Mutating an antibody Fv against a nucleotidyltransferase domain-containing protein

The target is a nucleotidyltransferase domain-containing protein, with this sequence: MRRLLEAVGKEYRLEKAILFGSRARGDHLKHSDVDLLLVSDDFTGIPFPDRPSKLYRYWEGGLPLEMLCYTVSEFGKKKKMIGLVQDAVQEGISLI

The starting Fv, numbered sequentially along its heavy (H:) and light (L:) chains, is: VH: QVQLTESGPGLVAPSQSLSITCTVSGFSLTDSAVHWVRQPPGKGLEWLVVIYYNGATDYNSALKSRLSISKDNSKSQVFLKMNSLQTDDTAMYYCARGPNMDYWGQGTTLTVSS VL: DIELTQSPATLSVTPGDSVSLSCRASQSVYSWLHWYQQKSHESPRLLIKYATVLESGIPSRFSGSGSGTDFTLSINSVETEDFGMYFCQQDFSESDTFGGGTKLEIK

Predicted structure:
């Protein structure tokens, strides 16, 4: 995780990095995905589905990684709505 | 009014070192990356190096051993150094604002000749 | 390194024609592919970012498509100001690369 966040931070100015989902709650299965939420305005202009694509090469964990990448504005809007982002804010573990 | 301006020596002998400066205005080097790109006369573009907002760098893998990049955020200046110049290093040298190279300088010509 | 192959090397057209320029990557770059125009004696100009996103201030006759390894820049109804060189560039890898360019010239 630390190596991933260091490599990401080279190119993207991270405002937030939040571990969420079952691993943040502690109710995960052994094979459960790692769920990560990243916030940076350096994602601006990149199509949402493509934002994490080049970052996966820095993941050295043996488990599947799922990254959701938002701008600061998108995050601020989404955290006020019922959904994954709000759950991540309430239950997640800040990594930075 | 984002602006980038390259300045360099113009003419350099083979085996010497290149030092060129990119001076920027209208944005802060703590907010944006800066790239160096060169273009030999009548040829295409070759990416050289980037320095990111936090001082991290990535280099053209073929040229990495001869390149170094640094910056002075307070002076709004980015510095490119290239060692062991040869005649095929003759080119126009550009700096450009990252991440998408949306603003470019006018370029500075380097001629490497005996 | 990721090689970008542009074709054709030269494209001769009459103003008003619609054209497509090809860029092919040696491995997937997903959507990390950008397009630049360079007119004679000028610096390059960003046209399209992330394969499909038109840069602010660029005329709507320019469009980009593709993902992965195959990318296309399209110009609908070429104008006289559009003649020049066109380059694709990838920044998916840590070592960025440009394609060799396509020259768009008047027939």
């Amino acid at each position: 995780m630390r190596r991933l966040l260091e490599a990401v931070g080279k190119e993207y100015r991270l405002e937030k990095a939040i571990l969420f989902g079952s691993r943040a709650r502690g109710d995960h299965l052994k094979h459960s995905d790692v769920d990560l939420l990243l916030v940076s305005d350096d994602f601006t202009g990149i199509p949402f589905p493509d934002r994490p694509s080049k970052l996966y090469r820095y993941w050295e964990g043996g488990l599947p990684l799922e990254m959701l990448c938002y701008t600061v504005s998108e995050f601020g809007k989404k955290k006020k709505m019922i959904g994954l982002v709000q759950d991540a804010v309430q239950e997640g573990i800040s990594l930075i | 009014q984002v602006q980038l301006t390259e300045s360099g020596p113009g003419l350099v002998a083979p085996s010497q070192s290149l030092s060129i400066t990119c001076t920027v205005s209208g944005f802060s080097l703590t907010d944006s990356a800066v790239h160096w790109v060169r273009q030999p006369p009548g040829k295409g573009l070759e990416w050289l190096v980037v320095i990111y907002y936090n001082g991290a760098t990535d280099y053209n893998s073929a040229l990495k051993s001869r390149l170094s990049i640094s910056k002075d955020n307070s002076k709004s200046q980015v510095f490119l150094k290239m060692n062991s110049l040869q005649t095929d290093d003759t080119a126009m040298y550009y700096c450009a604002r990252g991440p998408n190279m949306d603003y470019w300088g006018q370029g500075t010509t380097l001629t490497v000749s005996s | 390194d990721i090689e970008l192959t542009q074709s054709p090397a030269t494209l001769s057209v009459t103003p008003g024609d619609s054209v497509s320029l090809s860029c092919r990557a040696s491995q997937s770059v997903y959507s990390w592919l950008h397009w630049y125009q360079q007119k004679s004696h000028e610096s390059p100009r960003l046209l399209i970012k992330y394969a499909t996103v038109l840069e602010s201030g660029i005329p709507s006759r320019f469009s980009g498509s593709g993902s992965g390894t195959d990318f296309t820049l399209s110009i609908n109804s070429v104008e006289t100001e559009d003649f020049g060189m066109y380059f694709c560039q990838q920044d998916f890898s840590e070592s960025d690369t440009f394609g060799g360019g396509t020259k768009l010239e008047i027939k």

All the structures and binding effects described here are predictions, and nothing has been measured.

We begin with L:F92L, which gives a large predicted loss against the starting design, our incumbent. In the third light-chain binding loop, CDR-L3, L:F92 rests against the target's K54 while its backbone makes a hydrogen bond to the target's R57. With leucine there, the model cannot place the antibody with confidence, so we have no new contacts to inspect. Leucine is still hydrophobic, but it is branched and smaller. We can infer that a flat ring may be the better partner for the long carbon stem of a lysine.

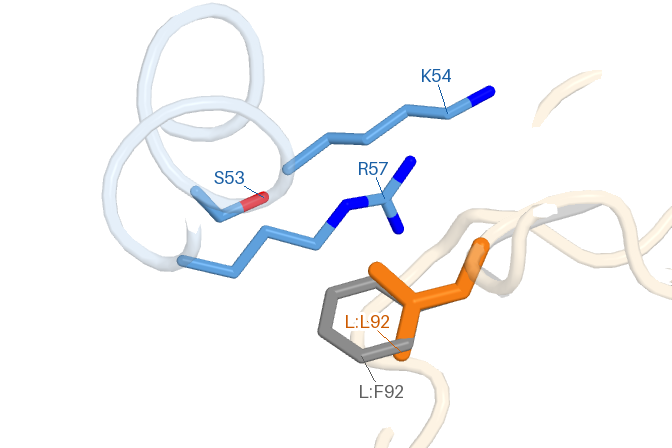
The L:F92L mutation beside target residues S53, K54 and R57, with the old side chain in gray, the new one in orange and the target's residues in blue. These views use one predicted model apiece and draw its polar contacts as dashes; the text goes by what most predictions agree on, which may be fewer bonds.

Now take L:W32S, in CDR-L1. Predicted affinity falls sharply. The tryptophan lies against the target's I46 and K54 and forms a hydrogen bond with its S53, whereas the serine candidate yields no reliable bound structure. Serine can make hydrogen bonds too, but it has neither the reach nor the nonpolar surface of a ring. The likely cost is the loss of cover over that isoleucine and lysine.

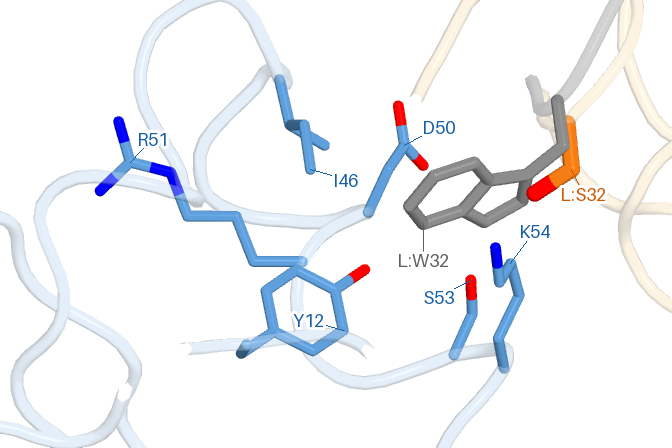
L:W32S, shown with target residues Y12, I46, D50, R51, S53 and K54.

Over on the heavy chain, H:Y53W leaves predicted binding about the same. This CDR-H2 tyrosine hydrogen-bonds to the backbone of the target's G9 and leans on its R13, and tryptophan manages both jobs. Next door, H:N54 loses its own hydrogen bond to G9. The position seems to accept a larger aromatic side chain without profiting from it, and we keep the tyrosine.

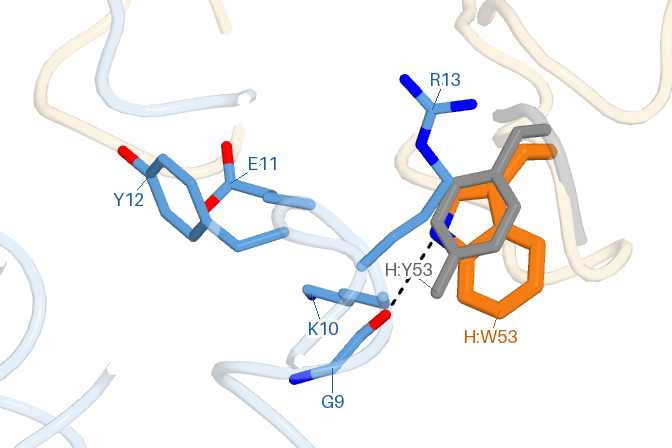
H:Y53W in close-up, with the target's stretch from G9 to R13.

With L:F92Y, the prediction is essentially unchanged. Tyrosine preserves the contact with the target's K54, and at R57 a packing contact replaces the backbone hydrogen bond. Put that beside the leucine result, and the ring looks like the important feature, with an added hydroxyl tolerated. The starting design remains the incumbent.

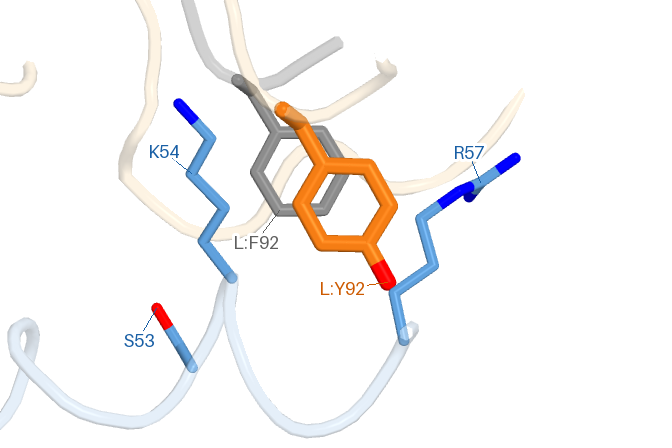
Target residues S53, K54 and R57 around the L:F92Y mutation.

The next candidate, H:Y53G, underperforms in silico. Glycine makes no lasting contact with the target, so the hydrogen bond to G9 and the packing on R13 both go. H:D31 also loses its backbone hydrogen bond to R13. The light chain picks up some contacts, with L:S31 reaching the target's P47 and the D50 backbone-mediated hydrogen bond appearing at that same serine, and L:F92 reaching S53, but these evidently do not compensate. Since tyrosine and tryptophan both serve at H:53, the site probably needs a large ring that can span the gap to the target.

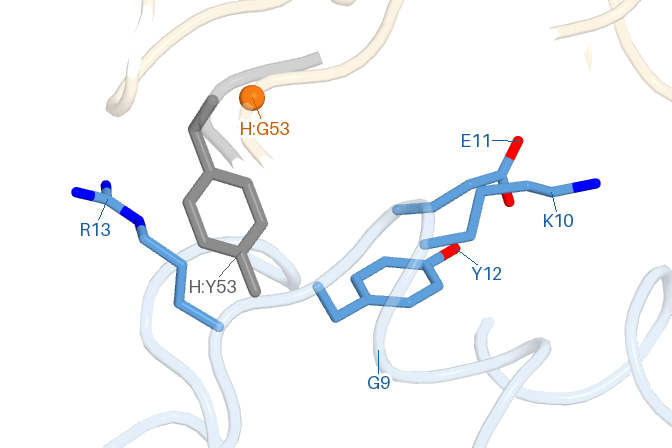
A view of H:Y53G with target residues G9, K10, E11, Y12 and R13.

Further along CDR-H2, H:A56E is predicted to diminish binding severely. The alanine's methyl group touches the target's K10, and with glutamate the model settles on no trustworthy arrangement of the complex. You might expect an acid to be welcome beside a lysine. But K10 already has salt bridges to H:D58 and L:E94, and the target's own E6 is nearby. One plausible reading is that there is little room here, and that more negative charge only adds to the difficulty.

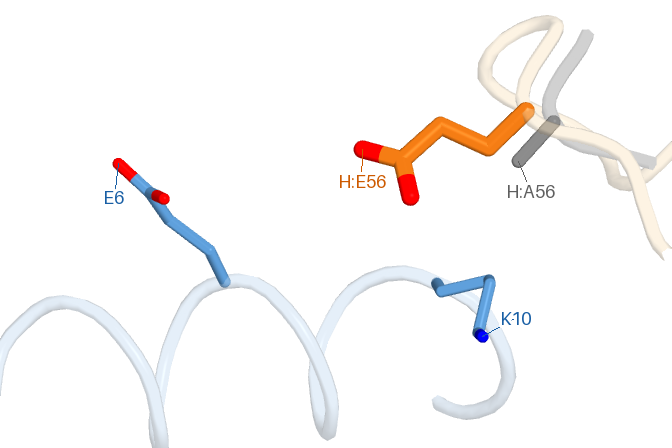
H:A56E alongside the target's E6 and K10.

H:Y52E, in the same loop, brings a predicted loss. The tyrosine ring lies across the target's K10 and E11, while the glutamate version has no dependable docked position. The mutation removes a broad packing surface and puts a negative charge near E11. Either could be responsible, and this candidate cannot separate them. We are still working from the starting design.

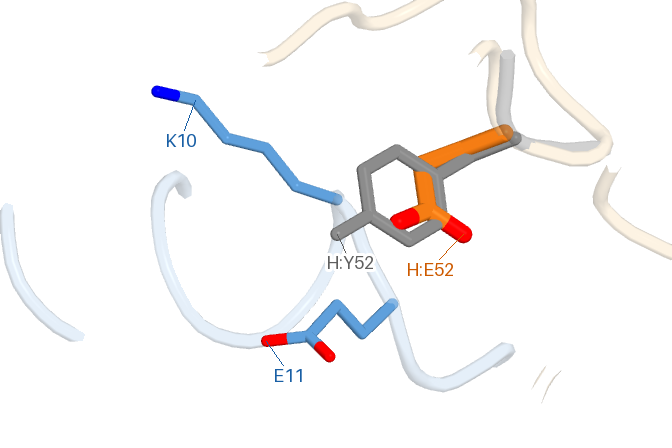
The H:Y52E mutation, drawn with target residues K10 and E11.

Back in CDR-L1, L:Y30T outperforms the incumbent in silico. Tyrosine only packs against the target's S53, whereas threonine keeps that contact and adds a hydrogen bond to it. A short side chain with its hydroxyl close to the backbone seems well matched to a small polar residue on a helix. Elsewhere, L:V53 gains a contact with the target's P47, and H:D31 loses its backbone hydrogen bond to R13, so the new bond may not be the whole explanation. This candidate becomes the incumbent, and we carry L:Y30T forward.

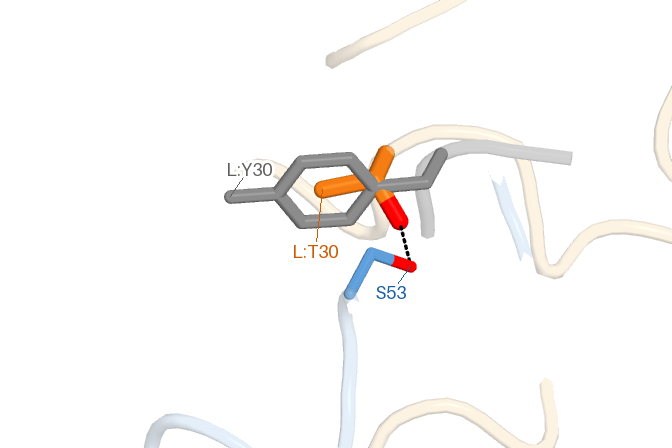
L:Y30T next to the target's S53.

On that background, L:W32F produces a large predicted gain. In the incumbent, the tryptophan packs against the target's I46 and K54 and hydrogen-bonds to both S53 and the backbone of D50. Phenylalanine keeps the packing and gives up both hydrogen bonds. Around it, L:T30 now touches D50 and H:Y53 settles against G9 and K10, while L:Y50 and L:V53 lose contact with P47.

Notice that giving up hydrogen bonds need not hurt. Together with the serine result, this suggests that L:32 chiefly needs a hydrophobic ring, and that the smaller ring may let both chains seat more comfortably. The contacts alone do not account for the size of the effect. The new incumbent carries L:Y30T/L:W32F.

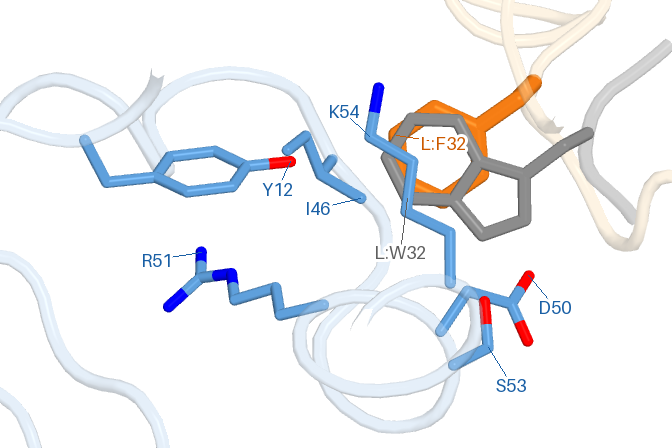
Close-up of L:W32F among target residues Y12, I46, D50, R51, S53 and K54.

H:Y52F makes no appreciable difference to predicted affinity. Phenylalanine covers the target's K10 and E11 just as tyrosine does. The hydroxyl therefore appears dispensable, and the earlier glutamate result is consistent with the ring doing the work. The incumbent keeps its tyrosine.

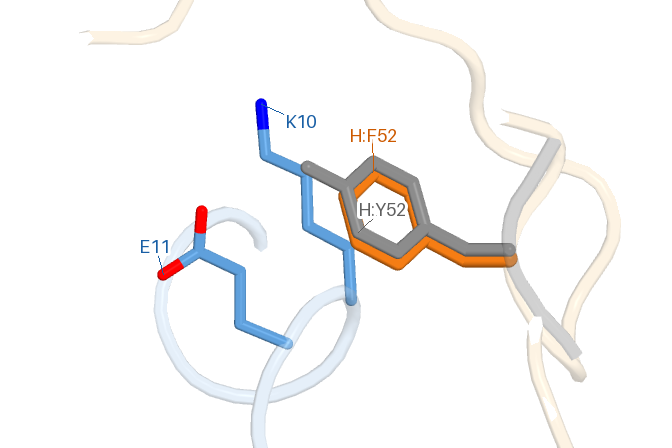
H:Y52F with the target's K10 and E11.

When we make H:A56V, predicted affinity falls. Valine still touches the target's K10, but H:Y53 loses its contact with that lysine, and L:S31 loses its backbone hydrogen bond to the target's D50. Valine carries no charge, so charge cannot be the only problem at this position. Both replacements are larger than alanine, which points to a tight spot where extra bulk nudges the rest of the interface out of place. Alanine stays.

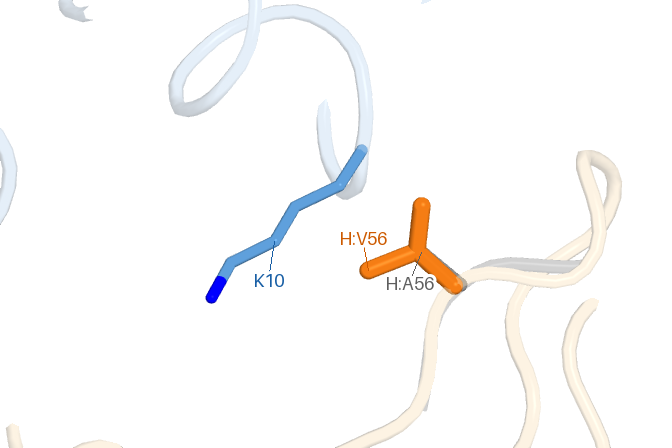
The H:A56V mutation beside target residue K10.

In CDR-H1, H:A33Q is neutral in silico. Alanine has no persistent contact with the target, and the longer glutamine only grazes its E11. An amide could in principle hydrogen-bond to that glutamate, but no such bond appears. Reaching the target is apparently not enough, and the mutation is not kept.

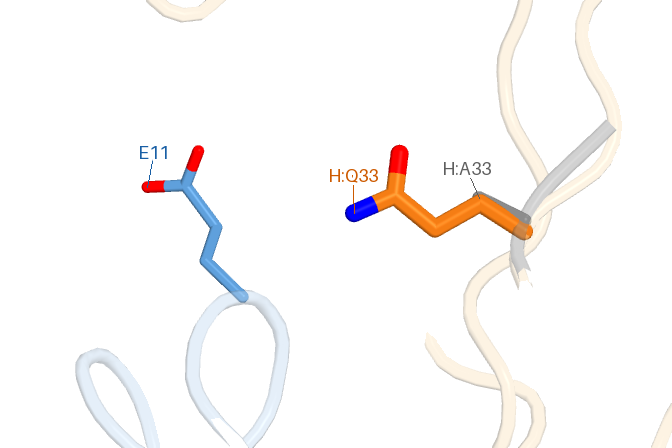
H:A33Q, shown with target residue E11.

For L:S93Q, in CDR-L3, predicted binding holds level. Serine only brushes the target's R57, and glutamine does no more despite its length. This position seems to sit at the margin of the interface, where exchanging one neutral polar side chain for another matters little. The incumbent stands.

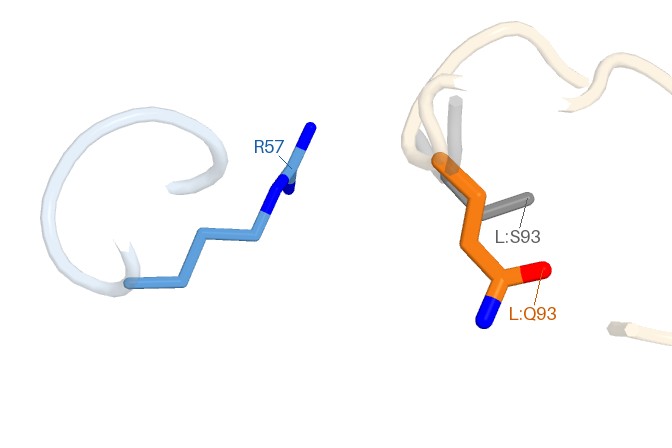
L:S93Q near the target's R57.

One residue earlier, L:F92N leads to a large predicted loss. In the incumbent, the phenylalanine packs against the target's S53 and K54. Asparagine retains the backbone hydrogen bond to R57 but loses both of those contacts. Further away, H:Y53 no longer packs on G9 and K10, and L:S31 loses its backbone hydrogen bond to D50. Across the substitutions at L:92, tyrosine is tolerated while leucine and asparagine are very costly. The simplest inference is that an aromatic ring here helps to position the whole Fv, and that the backbone bond alone cannot do so.

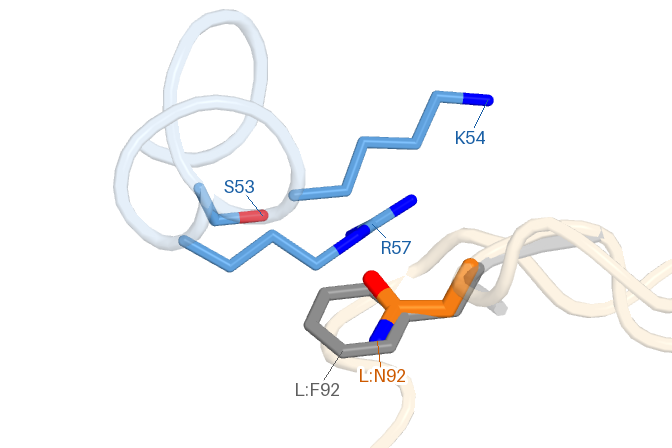
A view of L:F92N with target residues S53, K54 and R57.

Turning to CDR-L2, L:Y50F leaves the predicted affinity about where it is. Either ring lies against G45 and I46 in a loop of the target. L:S31 loses its backbone hydrogen bond to the target's D50, with no evident penalty. The contact at L:50 seems to depend on the ring more than on the hydroxyl, and the tyrosine is retained.

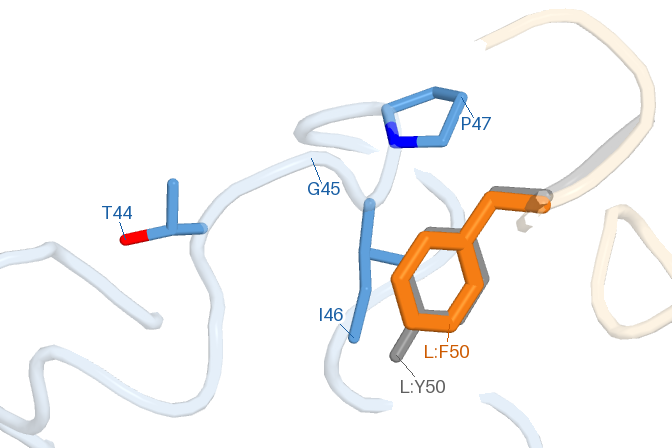
L:Y50F with target residues T44, G45, I46 and P47.

The best design overall is therefore L:Y30T/L:W32F. It is predicted to bind far better than the starting Fv, and its modelled interface is a confident one. Here is its sequence: VH: QVQLTESGPGLVAPSQSLSITCTVSGFSLTDSAVHWVRQPPGKGLEWLVVIYYNGATDYNSALKSRLSISKDNSKSQVFLKMNSLQTDDTAMYYCARGPNMDYWGQGTTLTVSS VL: DIELTQSPATLSVTPGDSVSLSCRASQSVTSFLHWYQQKSHESPRLLIKYATVLESGIPSRFSGSGSGTDFTLSINSVETEDFGMYFCQQDFSESDTFGGGTKLEIK

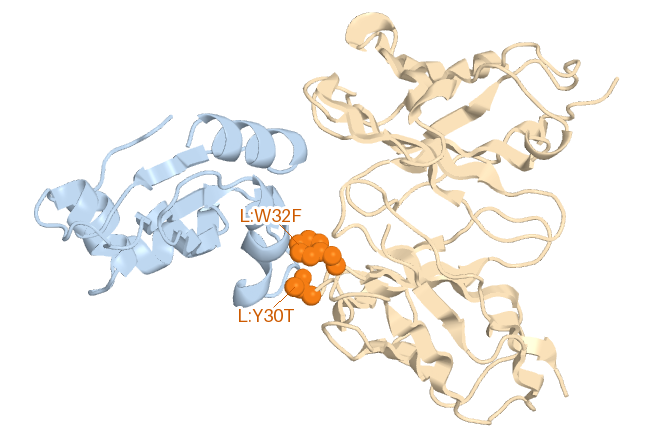
The whole final complex, with the target in pale blue, the binder in pale orange and the side chains that differ from the start as orange spheres.

So what does this target want from a binder? Around its I46, S53 and K54, the predictions favor aromatic rings at L:32 and L:92. Phenylalanine is the best residue tried at L:32, and either phenylalanine or tyrosine suits L:92. At L:30 they favor threonine, which can hydrogen-bond to the target's S53, over the bulkier tyrosine. Either tyrosine or phenylalanine at L:50 covers the target's G45 and I46.

Around the target's G9 to R13, the predictions favor tyrosine or phenylalanine at H:52, tyrosine or tryptophan at H:53, and a small alanine at H:56. The final model also has salt bridges from H:D58 and L:E94 to K10 and from H:D31 to R13, although no candidate tests their contribution. Glutamine at H:33 or L:93 offers no predicted benefit. The changes to avoid, on these predictions, are removing the rings at L:32, L:92, H:52 or H:53, enlarging H:56, and placing an acid at H:52 or H:56 simply because the target has a lysine nearby.